The target is the aldehyde-activating protein from a Gammaproteobacteria bacterium, possibly one domain of it.

Target sequence: MTASSEVSFRCPWWLGIYGKPEKKWCGGEAISTDLKEFTIMNLEGGCFCGSIRYRITEGSYPSANCHCTMCRRTSAAAYVSWIVVPTKDFDYVQGEPEVLQSSSHGTRYFCGSCGTPVACVLAEHPDVIDVTICSLDDPGQHPPQSDVHTDTRLSWV

Starting binder, a 65-residue minibinder and the first incumbent: QPKYTPDQAAVLGRMAEMKLHGQDPDELLDPNGPKVREYIEMADKAYGATEDEAKRIIEEERAKQ

Structure prediction before any mutation:
């Protein structure tokens, strides 16, 4: 009867201001009421089961849909939407992903418990991490800005 | 002219690499072509980078190929 309570793991939006390393803001002192839902770009996310949580530093970042065959097969999806950030702006705040060396160049990170793809790092760009938009808490706020690897796009996408 | 930070340049370089990889190279040779315009618009939306700075990043990534 109460089996639909999986969505209750999320903190309320007013508690989602995770700028402090101490992690005491969830349930702590009052959050400023002057904040508007569009003035904070807290990019937090995690896997389906909640074992992995991450945070991206507030800011603006480019994004793209990747249609390459590796993205399609590793996620079993028509394409994967990525937000692309400096590695120093990305932090795991709970849990650790499993690691897949998907090629000599690419390392993919995913939840070992539920399978959610989280991130990918290329050896040629170790200071940049690609993060799956669909693992963000609010993916609708981060529409991909472009498409890449369109030479292998499925004809029906 | 404003310049993007090293972190922004690294991210835009990664985006440029994805645009170049597996694409028809002729589509990215035209600096006024639709694929280059798409990249420039993305870079401007994300970081406000000028057109010249975004084109320079594409050329740097192309030279690595």

Every structure and every binding outcome below is the output of a model; none has been measured.

Trial 1 makes two edits, A10K/E38Y. Binder Ala10, on helix 1, grazes the target's His125, Asp127 and Val128. Binder Glu38, on helix 3, rests on the target's Ser146. Predicted affinity after A10K/E38Y stands far below that of the incumbent, which is kept. The model settles on no trustworthy placement for the variant, so its new contacts can't be read. Both new side chains are much larger than the old ones, which may be the difficulty, but the trial can't say which edit matters more.

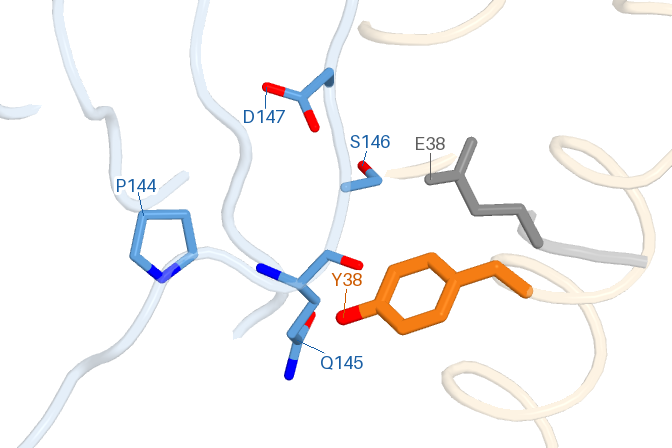
E38Y, with the old side chain in gray, the new one in orange and the target's Pro144, Gln145, Ser146 and Asp147 in blue; the variant is laid onto the earlier design's pose. Each close-up shows one of several predicted models, with close polar atoms joined by dashes; some don't hold up in repeat predictions, and the text doesn't count them.

Trial 2 returns to Glu38 and pairs it with a residue on helix 4: E38K/E61F. Glu38 still lies against the target's Ser146, while binder Glu61 only brushes the target's His125. With E38K/E61F, the predicted affinity of the binder for the target falls sharply, and the incumbent stays. Again the model offers no reliable pose. Both edits remove a negative charge, a plausible but unproven cause, and the two effects can't be separated.

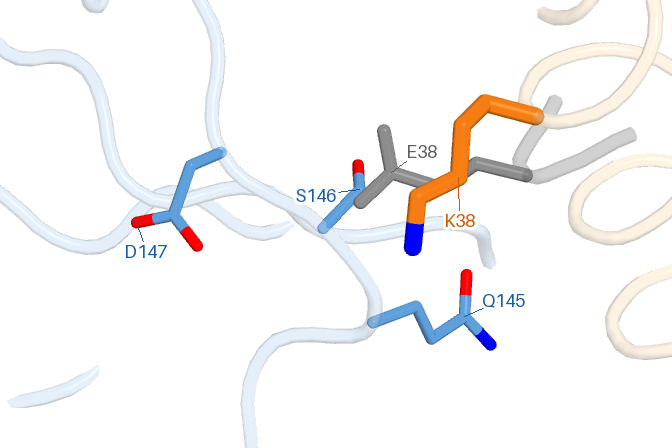
E38K beside the target's Gln145, Ser146 and Asp147.

Trial 3 is R14Y/A46D. Binder Arg14, on helix 1, lies against the target's Val84, Leu122, His125 and Val128 and forms a salt bridge with its Asp130. Binder Ala46, on helix 3, touches the target's Tyr61 and Pro62, and its backbone hydrogen-bonds to Ser60. After R14Y/A46D, the predicted affinity for the target is much lower, and the incumbent remains. No dependable interface emerges. Tyrosine can't replace arginine's positive charge opposite Asp130, which probably hurts, though A46D may share the blame.

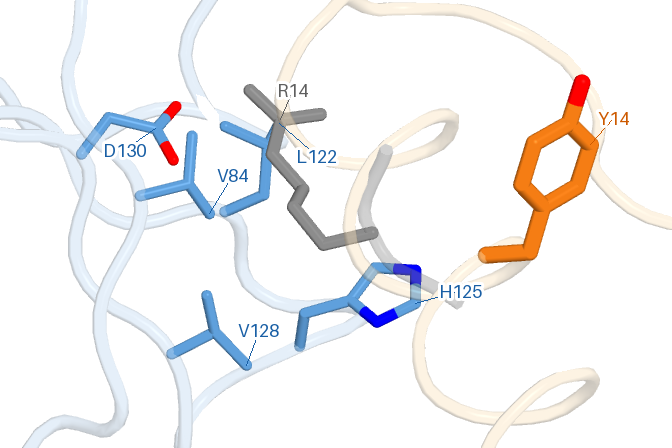
R14Y near the target's Val84, Leu122, His125, Val128 and Asp130, laid onto the earlier design's pose.

Trial 4 is a single edit, Y47L. Binder Tyr47, on helix 3, sits against the target's Pro62. Judged against the incumbent, the Y47L variant's predicted hold on the target is far looser, so the edit is dropped. The model can't place this variant with confidence either. Leucine is greasy but has no aromatic ring, and a ring is often a good partner for proline; its loss is the likeliest reason.

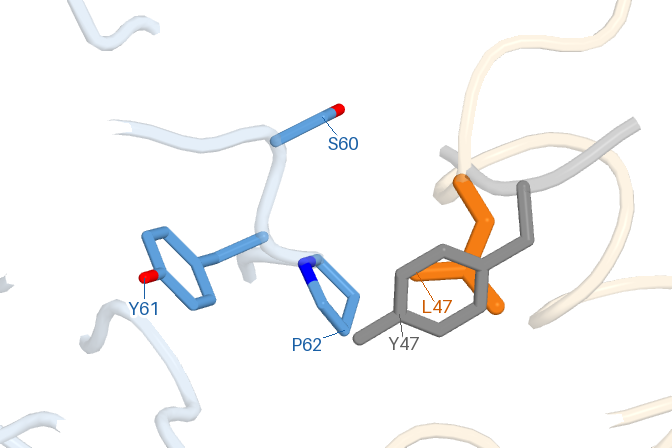
Y47L beside the target's Ser60, Tyr61 and Pro62.

Trial 5 changes two helix 1 residues, V11F/K19N. Binder Val11 nestles among the target's Pro62, Val84, Val85, Pro86 and Val128. Binder Lys19 lies on the target's Val148, and its side chain hydrogen-bonds to the backbone of Asp147. In the event of V11F/K19N, affinity for the target will probably decrease by a wide margin; the incumbent is retained. The new contacts are too uncertain to interpret. Phenylalanine may be too large for a place that valine fills, but K19N was changed at the same time.

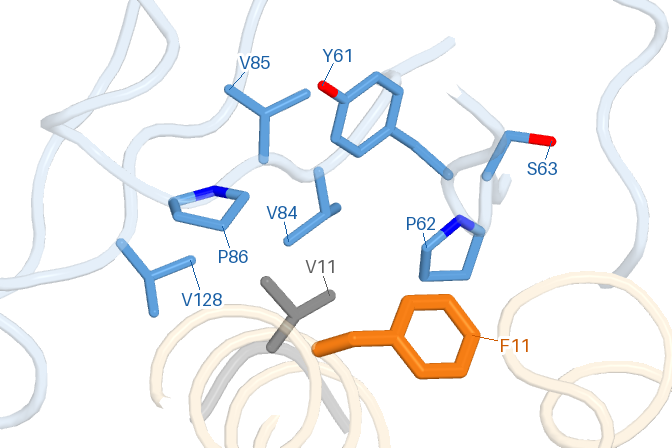
V11F among the target's Tyr61, Pro62, Ser63, Val84, Val85, Pro86 and Val128, laid onto the earlier design's pose.

Trial 6 is R14T/M42W. Arg14 has the contacts described in trial 3, including the salt bridge with the target's Asp130. Binder Met42, on helix 3, touches the target's Pro62 and Gln145. I'd call R14T/M42W a clear loser for binding the target, as far as the prediction goes, and the incumbent is unchanged. The model commits to no pose. Threonine is short and uncharged, so it probably gives up both the reach and the charge of arginine; how much M42W adds to the loss is unknown.

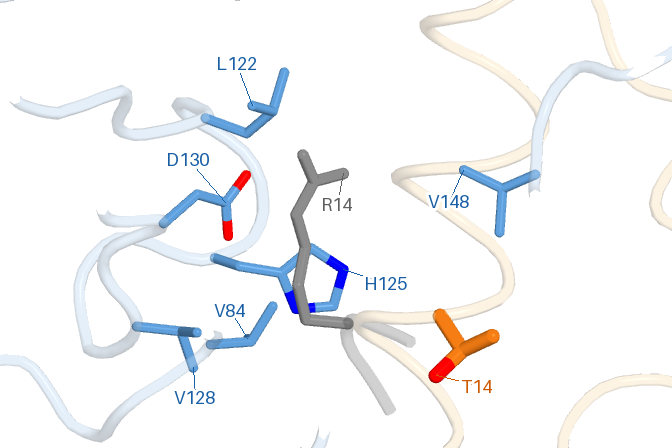
R14T near the target's Val84, Leu122, His125, Val128, Asp130 and Val148, laid onto the earlier design's pose.

Trial 7 tests position 38 alone, with E38W. Glu38 rests on the target's Ser146, as before. Predicted affinity after E38W stands far below that of the incumbent, which holds its place. No trustworthy contacts can be listed for the new side chain. Tryptophan is bulky and uncharged where glutamate is slimmer and negative, and either difference could be responsible.

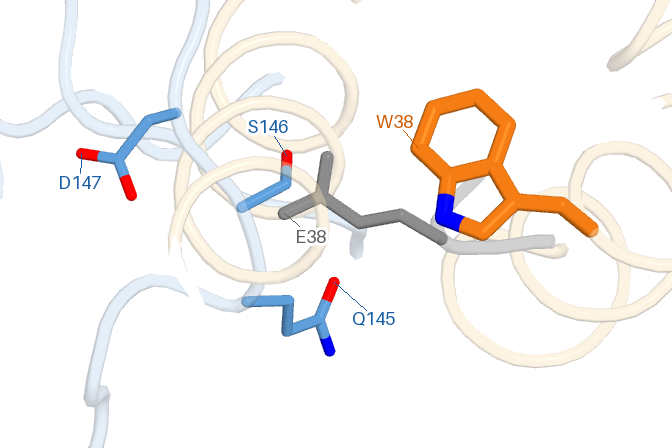
E38W beside the target's Gln145, Ser146 and Asp147, laid onto the earlier design's pose.

Trial 8 edits two neighbors on helix 3, A46T/Y47F. Ala46 touches the target's Tyr61 and Pro62, with its backbone hydrogen-bonded to Ser60; Tyr47 sits against Pro62. With A46T/Y47F, the predicted affinity of the binder for the target rises, and the double variant becomes the incumbent. Thr46 now touches Ser60, Tyr61 and Pro62, and Phe47 meets Tyr61 as well as Pro62. Elsewhere, Lys19 gains a hydrogen bond to the target's Ser146, while Met42 leaves Gln145. Phenylalanine keeps the aromatic ring beside proline, which may help, but the edits' shares can't be divided.

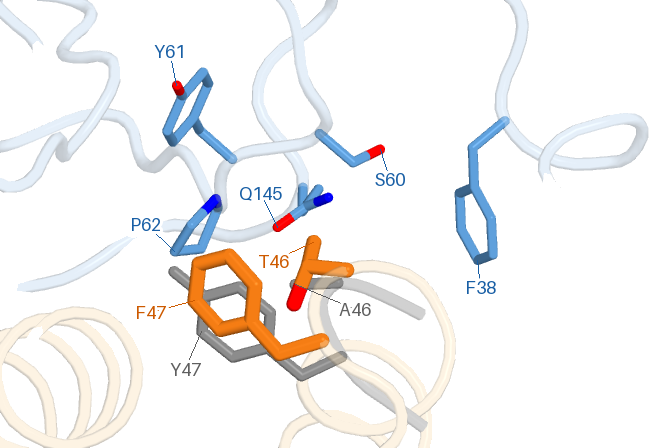
A46T and Y47F near the target's Phe38, Ser60, Tyr61, Pro62 and Gln145.

Trial 9 is K19M, on helix 1. In the incumbent, Lys19 hydrogen-bonds to the target's Ser146. After K19M, the predicted affinity for the target is higher, and the edit is carried forward. Met19 itself makes only light contact with the target's Ser146 and Val148. Around it, the side chains of Gln23 and Lys35 now hydrogen-bond to the backbone of Asp147, and the backbones of Gly22 and the target's Thr150 pair up; Arg14 loses Val84, and Glu61 its hydrogen bond to His125. Methionine's nonpolar chain probably suits Val148 better than a charged lysine does.

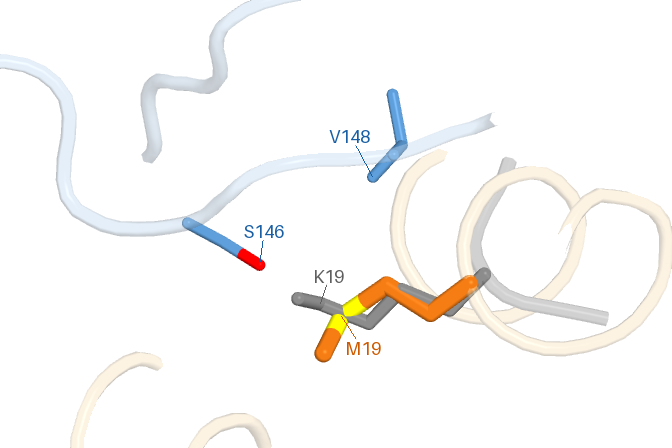
K19M beside the target's Ser146 and Val148.

Trial 10 is E17D/L29N. Binder Glu17, on helix 1, touches the target's His125 and hydrogen-bonds to it. Binder Leu29, on helix 2, has no steady contact with the target. Judged against the incumbent, the E17D/L29N variant's predicted hold on the target is firmer, and it takes over as incumbent. Asp17 keeps the hydrogen bond to His125, and Asn29 still makes no steady contact. Arg14 regains Val84, but the hydrogen bonds made by Gly22 and Gln23 disappear. This mixed tally doesn't explain the gain, nor can it be assigned to either edit.

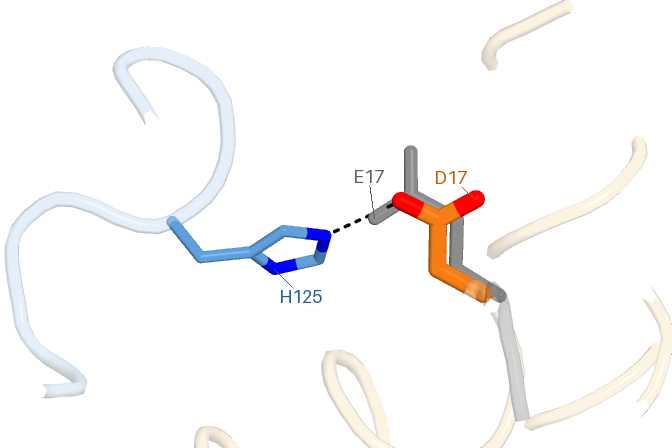
E17D beside the target's His125.

Trial 11 is R14H. Arg14 lies against the target's Val84, Leu122, His125 and Val128 and keeps its salt bridge with Asp130. In the event of R14H, affinity for the target will probably decrease by a large amount, so the incumbent stands. His14 still touches Leu122, His125 and Val128 and hydrogen-bonds to Asp130, but the whole pose shifts. Asp7 leaves the target's Lys88 and comes close to Asp89, a like charge, while Val11 loses Val85 and Met15 loses Val84. Histidine is shorter than arginine and usually carries less positive charge, so it is probably a weaker partner for Asp130.

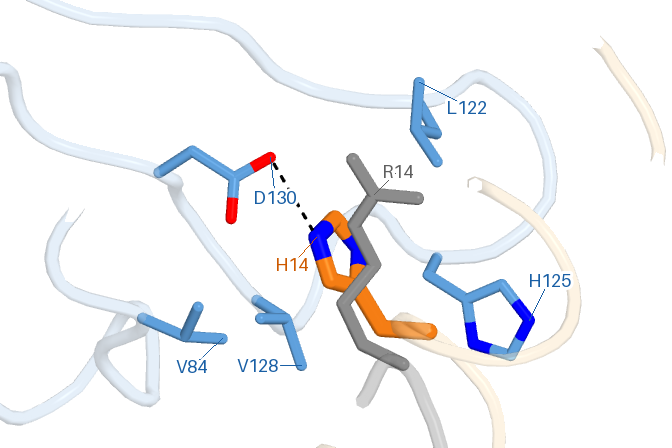
R14H near the target's Val84, Leu122, His125, Val128 and Asp130.

Trial 12 is T46M. In the incumbent, Thr46 touches the target's Pro62. I'd call T46M a loser for binding the target, on the model's evidence, and it is not adopted. Yet Met46 reaches Ser60, Tyr61 and Pro62, and Glu38 and Glu61 gain hydrogen bonds to the target's Ser146 and His125. Val11, meanwhile, loses Val128. More contact does not bring a better prediction here; methionine's extra bulk may be the cost.

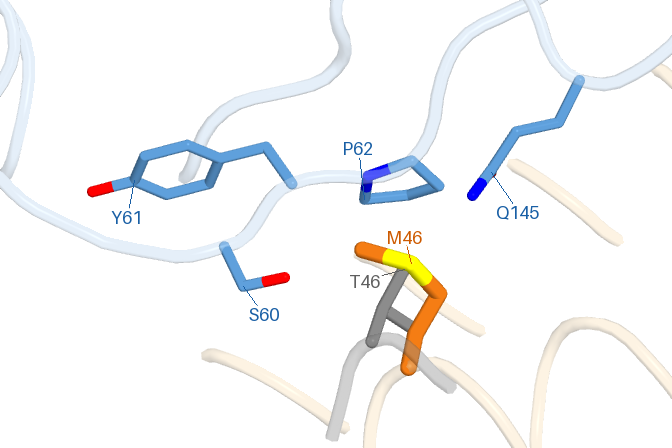
T46M near the target's Ser60, Tyr61, Pro62 and Gln145.

Trial 13 is G13Q/T46I. Binder Gly13, on helix 1, grazes the target's His125, and Thr46 touches Pro62. Predicted affinity after G13Q/T46I stands far below that of the incumbent, which is kept. Gln13 still only skims His125, Ile46 spreads over Ser60, Tyr61 and Pro62, and Glu38 gains a hydrogen bond to Ser146. These contacts don't account for so large a drop, and the trial can't divide it between the two edits.

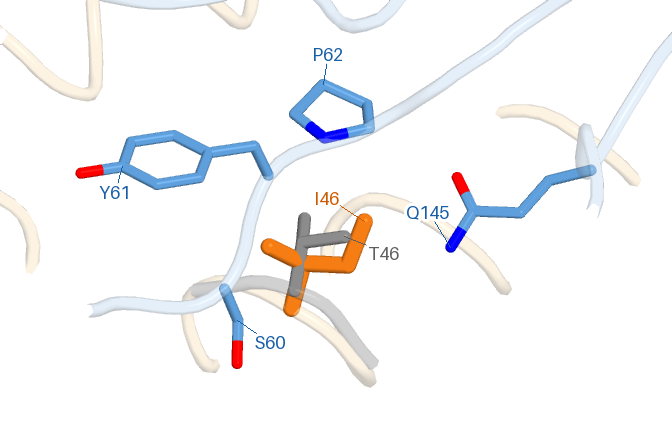
T46I near the target's Ser60, Tyr61, Pro62 and Gln145.

Trial 14 is D17Y. Asp17 hydrogen-bonds to the target's His125. With D17Y, the predicted affinity of the binder for the target falls, and the edit is set aside. Tyr17 lies against Leu122 and His125 but no longer makes the hydrogen bond. Thr46 and Phe47 both pick up Tyr61, Glu38 gains a hydrogen bond to Ser146, and His21 loses the target's His149. Swapping a small acid for a large neutral ring probably costs more than the added surface repays.

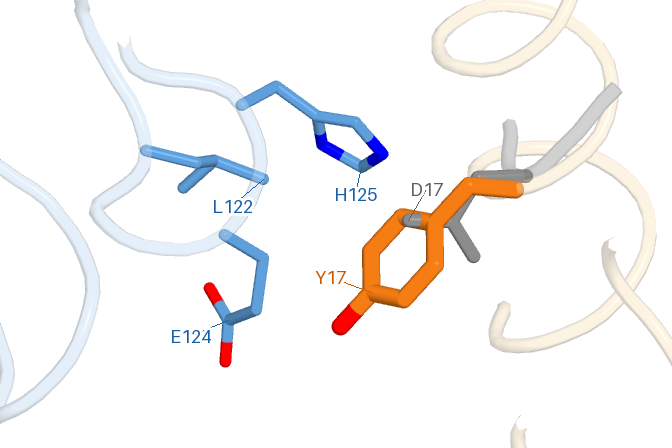
D17Y beside the target's Leu122, Glu124 and His125.

Trial 15 is M18Q/H21A. Binder Met18, on helix 1, covers the target's Val148, and binder His21, in the loop that follows, touches the target's His149. After M18Q/H21A, the predicted affinity for the target is much lower, and the incumbent stays. The model finds no pose it can stand behind. Glutamine is polar where Val148 favors a nonpolar partner, and alanine is too small to replace histidine's ring; either loss could matter.

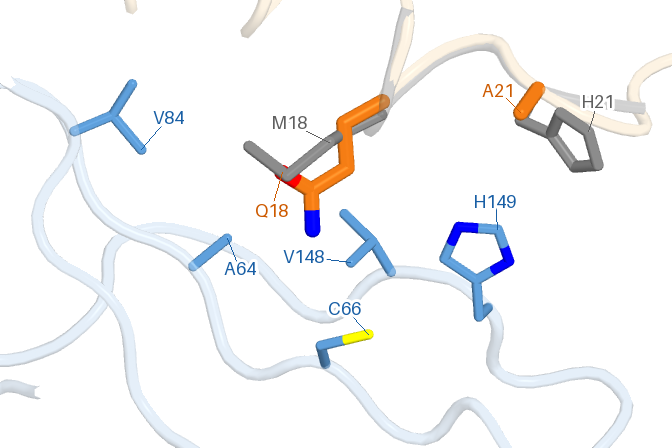
M18Q and H21A near the target's Ala64, Cys66, Val84, Val148 and His149, laid onto the earlier design's pose.

Trial 16 is A10Q/F47S. Ala10 grazes the target's Asp127 and Val128, and Phe47 sits against Pro62. Judged against the incumbent, the A10Q/F47S variant's predicted hold on the target is far looser, and the incumbent is unchanged. Its contacts can't be read with any confidence. Serine is small and polar, so it probably leaves Pro62 without its aromatic partner, though A10Q may contribute.

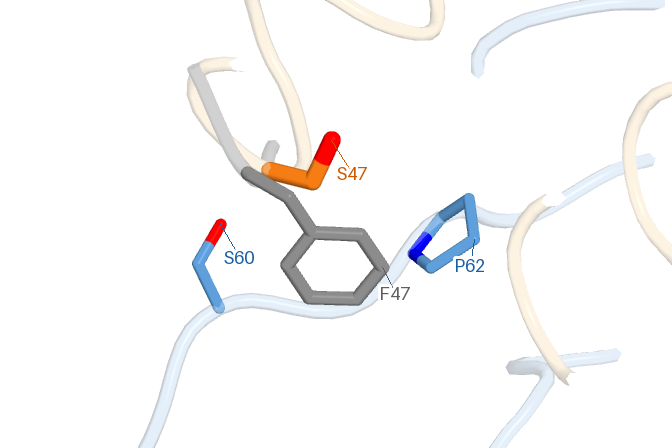
F47S beside the target's Ser60 and Pro62, laid onto the earlier design's pose.

The overall best is therefore the design from trial 10, which carries E17D, K19M, L29N, A46T and Y47F. It is predicted to bind far better than the start, through an interface the model places with confidence.

Final binder: QPKYTPDQAAVLGRMADMMLHGQDPDELNDPNGPKVREYIEMADKTFGATEDEAKRIIEEERAKQ

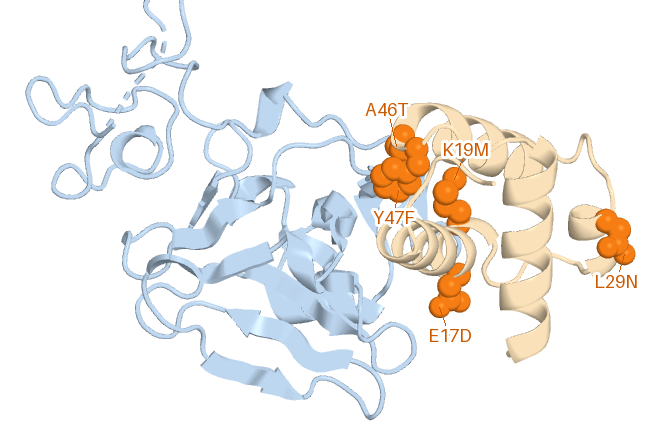
The whole final complex, with the target in pale blue, the binder in pale orange and the side chains that differ from the start as orange spheres.

What the predictions favor is a binder whose helix 1 carries most of the interface, with helix 3 closing over the target's Pro62. Position 14 wants arginine, long and positive, facing Asp130: tyrosine, threonine and histidine all fare far worse, and histidine does so as a lone edit. Position 47 wants an aromatic ring against Pro62. Tyrosine and phenylalanine both serve, leucine alone fails badly, and serine fails in company with another edit.

Position 46 does best with small threonine; methionine is worse, while isoleucine and aspartate appear only in failing pairs. Position 38 should stay glutamate, since tryptophan alone is far worse and tyrosine and lysine fail in pairs. Position 17 favors a short acid that can hydrogen-bond to His125, not a tyrosine. Near Val148, methionine at 19 improves on lysine, and methionine at 18 looks worth keeping, though it was tested only together with His21. Valine at 11 and methionine at 42 also look worth keeping, on the same paired and therefore weaker evidence. Asp7, which forms a salt bridge with Lys88, and Met15, which lies against Pro62 and Val84, were never changed, so their importance is inferred from contacts alone.

What to avoid is giving up the charge at 14 or the ring at 47, and adding bulk at 38 or 46 merely to touch more of the target. Trials 12 and 14 both add contacts around the edited residue and still lose predicted affinity.